Side-chain substitutions in a minibinder against a DUF1064 protein

A lysine stands out on one helix of the target, carrying a positive charge amid isoleucine, leucine and valine side chains. The target is a DUF1064 domain-containing protein from Bacteroidales, and the sequence shown may be a single domain of it. The binder is a 67-residue miniprotein that meets it with two helices. Nothing here is measured in an experiment: structures and binding effects alike are computational predictions.

Target sequence: MTIEELRKHSREITSRSYGSGTSKYHAERVGGHASKKEHNRANQLKLMQRAGVISGLREQVSYVVIPAQRDGAGKLLEHACRYIADFVYYDKNGELVVEDTKGFKTPEYKIKRKLMLLVHGIRIKET

Starting binder: SVAEDAIRASILRILFALIKRDYGIDVMGDGILPDPDDSDDMRRIKKLARKLRRIYDILERRLAAAQ

That lysine is target K114, and its helix also presents P107, I111, L115, L118 and V119. The site continues across target I66, P67 and Q69 and the stretch from L77 to C81. Each variant is compared with its parent, the best design so far.

1. Problem: What does L12→P/Y23→W do to the starting binder? Solution: Predicted affinity falls sharply, and the parent stays. In helix 1 of the parent, L12 rests on target I66, and Y23 lies against target P107 and I111. The variant cannot be placed on the target with confidence. Proline may disrupt the helix and tryptophan may be too bulky, but their effects cannot be separated here.

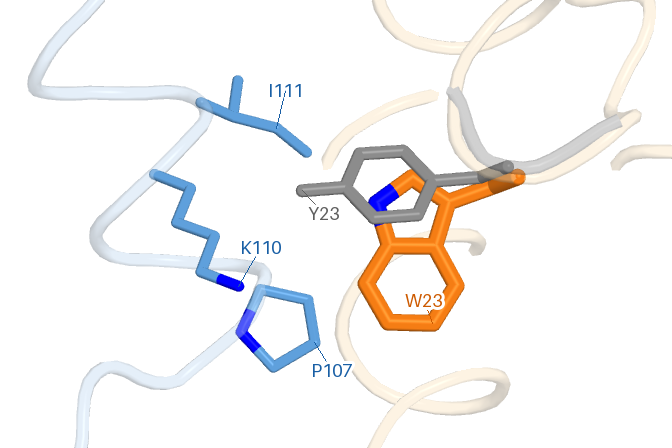
Y23→W near target P107, K110 and I111, with the variant overlaid on the parent's pose, the old side chain gray, the new one orange and target residues blue. Throughout, dashed lines are the polar contacts of just the one model drawn; the text follows the consensus of the predictions, so the two can differ.

2. Problem: How does I19→M, an exchange of one hydrophobic side chain for another, fare? Solution: It ranks far lower and is set aside. Binder I19, in helix 1, sits against target I111, and with methionine no reliable complex emerges. The compact, branched shape of isoleucine probably matters here, beyond its hydrophobicity.

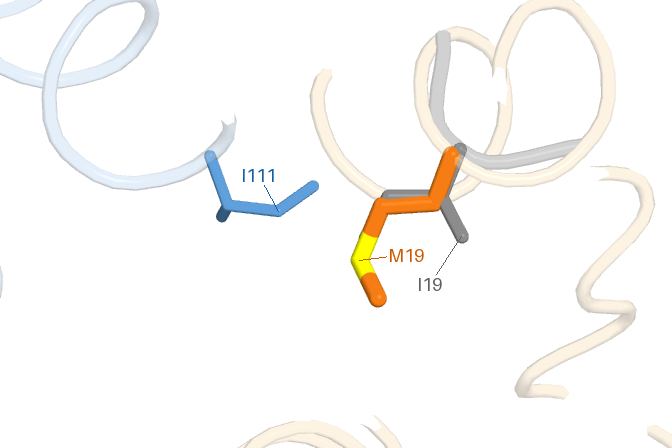
I19→M beside target I111.

3. Problem: What follows from D22→N in helix 1? Solution: Computed binding goes down steeply, so D22 stays. In the parent it forms a salt bridge with target K114, whereas the variant's placement is uncertain. Asparagine has nearly the same shape but no charge, which suggests that a negative charge near this lysine is valuable.

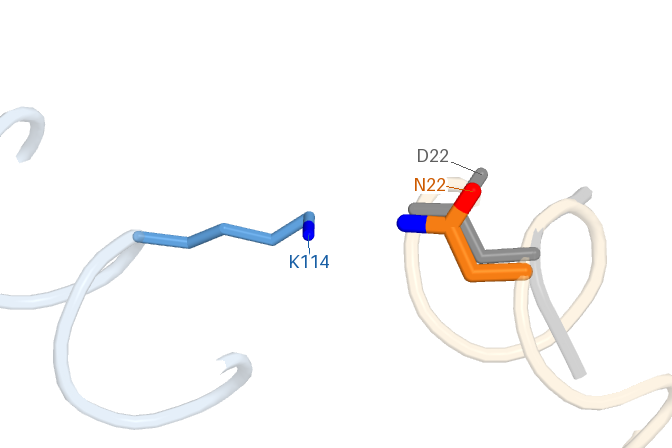
D22→N and target K114, with the variant overlaid on the parent's pose.

4. Problem: Over in helix 2, what is the effect of I55→G? Solution: Predicted affinity is much lower, and the parent is retained. Binder I55 lies against target I66, Q69 and E78, and the glycine variant finds no convincing fit. Glycine removes the side chain and tends to loosen a helix, and either effect could account for the loss.

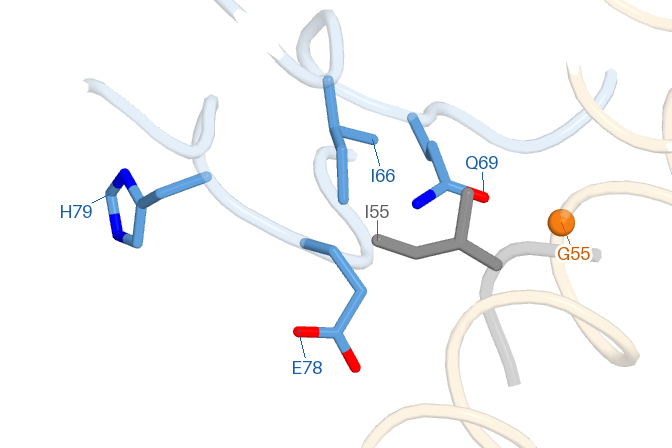
I55→G with target I66, Q69, E78 and H79.

5. Problem: Where does L18→A, in helix 1, rank? Solution: It ranks far higher and becomes the parent. Both leucine and alanine contact target K114, so the contacts alone do not explain the gain. One possibility is that leucine crowds the lysine or screens its charge from water, while alanine leaves it room.

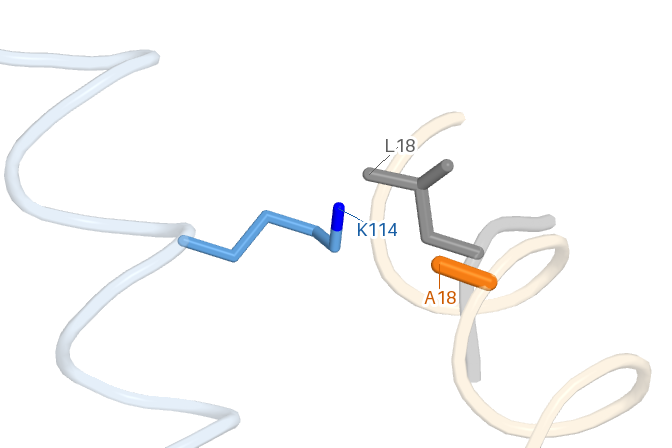
L18→A beside target K114.

6. Problem: What happens when the new parent takes L15→V/A18→D? Solution: Predicted affinity rises, and both substitutions are carried forward. Binder L15 touches target I111, K114 and L115, while the smaller valine keeps only L115. At binder position 18, simple contact with target K114 becomes a salt bridge. The charge pair is an appealing explanation, and valine may make space for it, but neither substitution is tested alone.

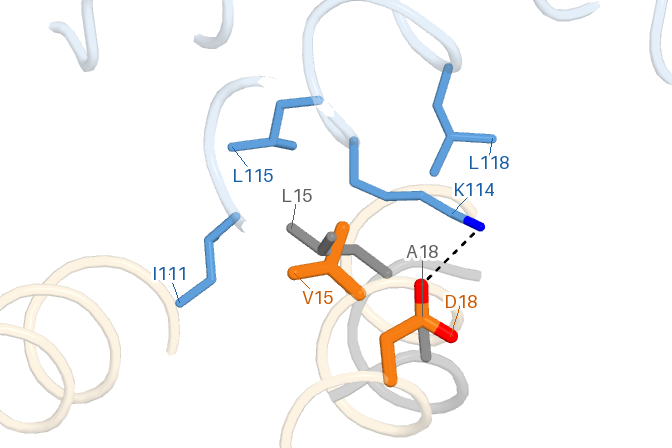
L15→V/A18→D with target I111, K114, L115 and L118.

7. Problem: How does R8→W/L48→R, with a substitution in each helix, compare? Solution: Computed binding goes down a long way, and neither is kept. In the parent, R8 leans on target P67, and L48 on target E108 and I111. The variant has no dependable bound arrangement. The indole may be hard to accommodate, or arginine may sit poorly beside target I111, and the blame cannot be assigned.

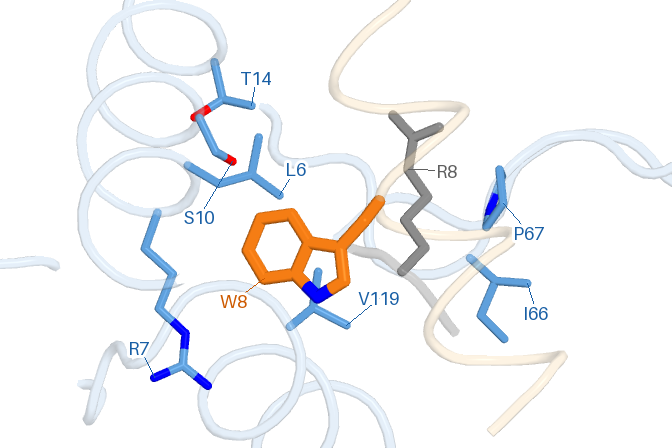
Binder R8→W among target L6, R7, S10, T14, I66, P67 and V119.

8. Problem: What comes of shortening a helix 2 side chain with L52→V? Solution: It is expected to reduce affinity greatly, so leucine stays. Binder L52 only grazes target I66, C81 and I111, and valine grazes just I66. Such faint contacts hardly explain so large a loss. Leucine may help hold the binder's helices in position, and valine is generally less comfortable in a helix.

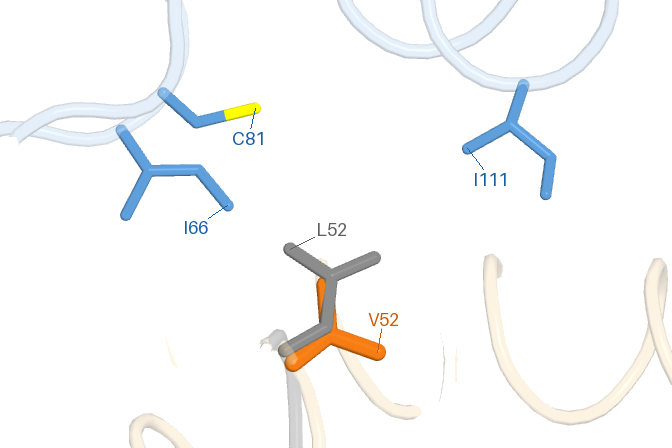
L52→V near target I66, C81 and I111.

9. Problem: What does V15→W/Y23→F do in helix 1? Solution: The variant ranks far lower, leaving the parent in place. Binder V15 contacts target L115 and binder Y23 contacts target P107, but after the substitutions no trustworthy complex is predicted. Tryptophan plausibly overfills the space against the target helix, although the lost tyrosine hydroxyl could also contribute.

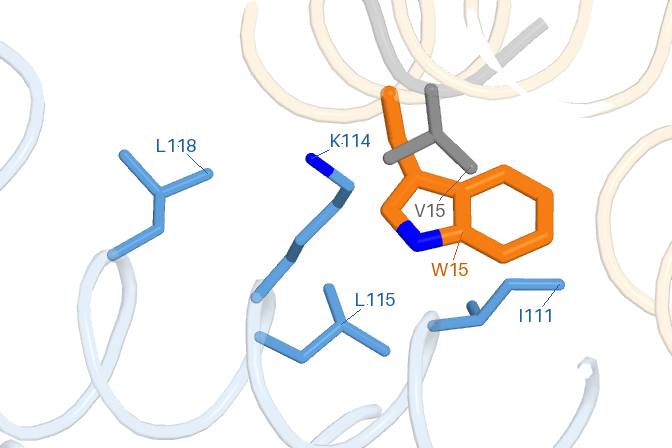
V15→W with target I111, K114, L115 and L118.

10. Problem: How does the binder respond to I7→R, near the start of helix 1? Solution: Computed binding goes up, and this variant is the new parent. Binder I7 lies against target M1, L6 and H9. Arginine instead forms hydrogen bonds to the backbone of target L118 and V119. Its long side chain probably reaches carbonyl oxygens left available toward the end of that helix.

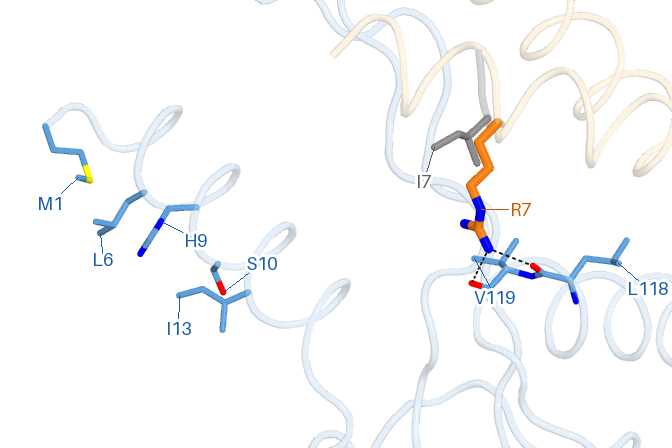
Binder I7→R among target M1, L6, H9, S10, I13, L118 and V119.

11. Problem: What if leucine and valine trade places, as V15→L/L52→V? Solution: Predicted affinity is far lower, and the parent stands. Binder L15 reaches target I111 and K114 again, as well as L115, and binder V52 settles against target I66. Elsewhere, binder R7 loses its hydrogen bond to target L118, and binder L48 loses contact with target E108 and K112. L52→V alone is costly in variant 8, so it may explain much of this loss.

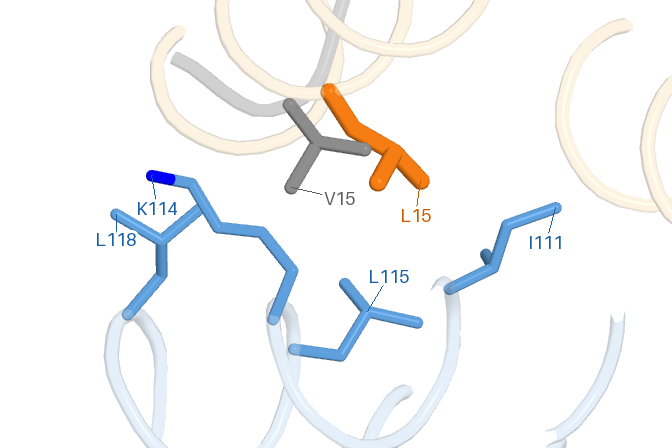
V15→L with target I111, K114, L115 and L118.

12. Problem: What does an aromatic ring do in helix 2, with L48→Y? Solution: Predicted affinity is about the same, and the parent keeps leucine. Tyrosine meets the same target residues, E108, I111 and K112, and binder R44 gains contact with E108. The position seems to accept a larger side chain that still offers a nonpolar surface.

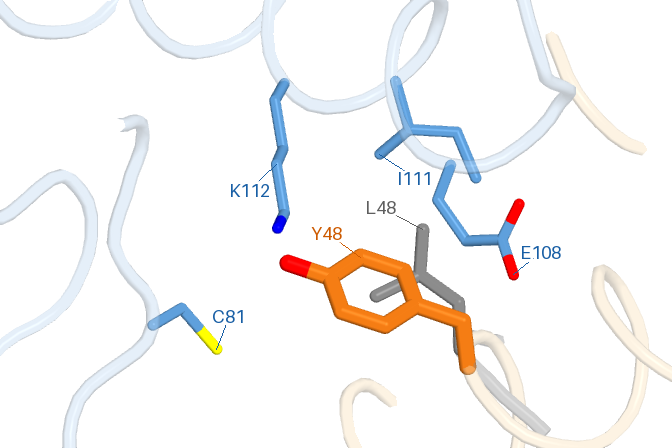
L48→Y with target C81, E108, I111 and K112.

13. Problem: How does D30→E, in the binder's loop, rank? Solution: It is roughly level with the parent and is not adopted. Neither residue makes a lasting contact with the target, and the charge is conserved, which probably explains why so little changes.

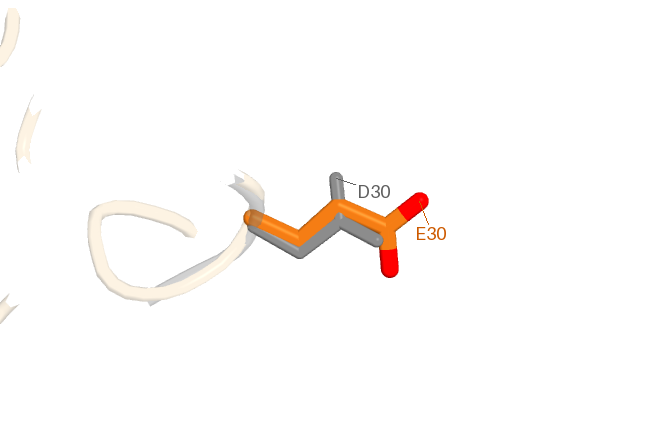
D30→E with the parent overlaid on the variant's pose and no target residue near enough to draw.

14. Problem: What is the result of R7→N/V15→P? Solution: Predicted affinity falls a great deal, and both are discarded. Asparagine loses the arginine's hydrogen bonds to the target backbone and finds no stable partner. Where valine rests on target L115, proline only brushes I111, L115 and L118. Binder I14 gains contact with target K114, while binder L48 loses target K112. A shorter reach and a distorted helix are both plausible causes.

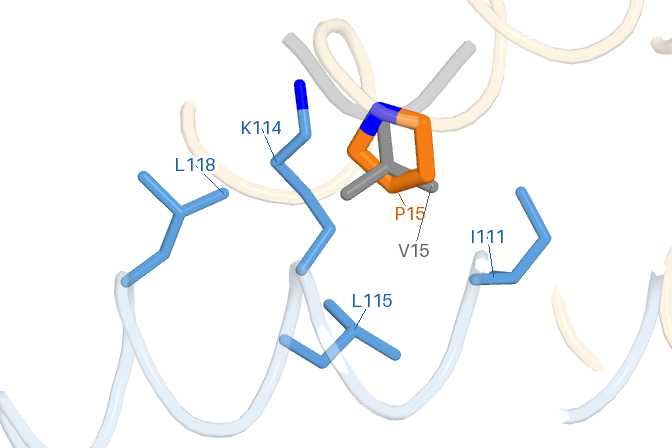
V15→P with target I111, K114, L115 and L118.

15. Problem: What does a positive charge do in helix 2, with L48→K? Solution: Computed binding goes down sharply, and L48 remains. Leucine contacts target E108, I111 and K112, while the lysine variant cannot be positioned reliably. Lysine might pair with E108, but it would also bring charge close to hydrophobic I111 and positive K112. Since tyrosine is tolerated, charge is a likelier difficulty than size.

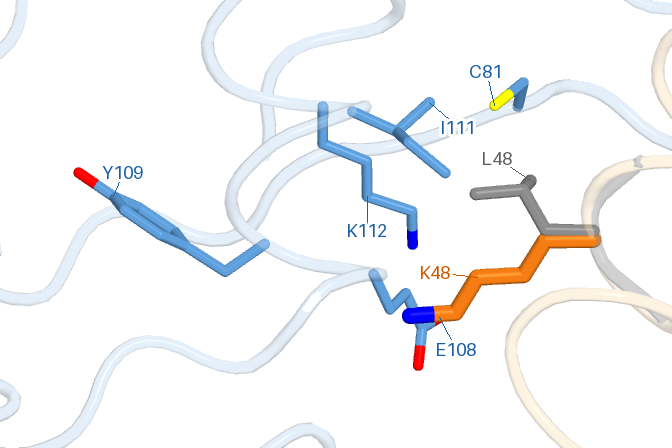
L48→K near target C81, E108, Y109, I111 and K112, with the variant overlaid on the parent's pose.

16. Problem: How does R8→H fare in helix 1? Solution: Computed binding is essentially unchanged, so the parent keeps arginine. Histidine preserves the contact with target P67 and adds target I66. Arginine is apparently not essential here, and an added contact need not raise predicted affinity.

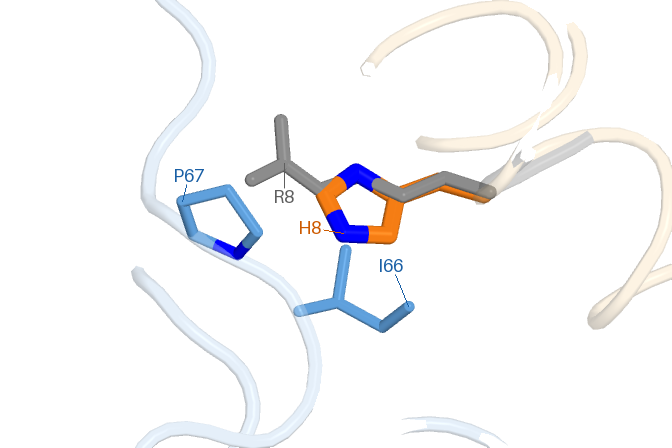
R8→H beside target I66 and P67.

17. Problem: What happens with R8→M/L12→R, on neighboring turns of helix 1? Solution: The pair is expected to reduce affinity substantially and is not kept. Methionine fails to maintain the contact that binder R8 makes with target P67. Binder L12 rests on target I66, whereas R12 only skims I66 and P67, and binder L52 now leans on I66. Placing a charge against this hydrophobic spot is a likely cost, though the substitutions are not separated.

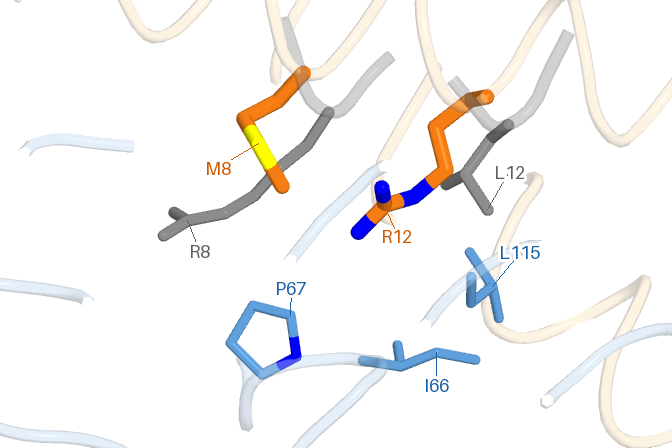
R8→M/L12→R with target I66, P67 and L115.

The best design overall is variant 10, which differs from the start by I7→R/L15→V/L18→D and ranks far higher.

Final binder: SVAEDARRASILRIVFADIKRDYGIDVMGDGILPDPDDSDDMRRIKKLARKLRRIYDILERRLAAAQ

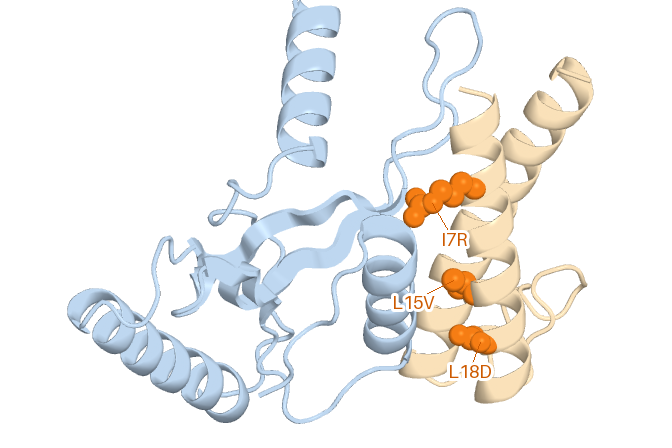
The whole final complex, with the target pale blue, the binder pale orange and the side chains that differ from the start as orange spheres.

What, then, does this target want from a binder? Along helix 1, the predictions favor a hydrophobic face with well-placed polar partners. Binder I11, I14, V15 and I19 cover the target helix from I111 to V119, while binder L12 meets target I66 and binder Y23 meets target P107. Facing target K114, position 18 does better with a short side chain than with leucine, and the best design has aspartate there together with valine at 15. Aspartate is favored over asparagine at 22 in the starting binder, although D18 holds the salt bridge in the final one. At position 7, the predictions favor arginine, which reaches the backbone of target L118 and V119.

Along helix 2, they favor leucine or tyrosine at 48, leucine at 52 and isoleucine at 55. Binder K51, R54 and R62 add polar contacts with the target's H79 and A80 backbone, E78 and Q69 respectively, though no variant tests them. Position 8 accepts histidine, and loop position 30 accepts glutamate. The predictions argue against methionine at 19, lysine at 48, valine at 52 and glycine at 55. With less certainty, because these appear only in paired substitutions, they also argue against proline within helix 1, tryptophan at 8, 15 or 23, and arginine at 12 or 48.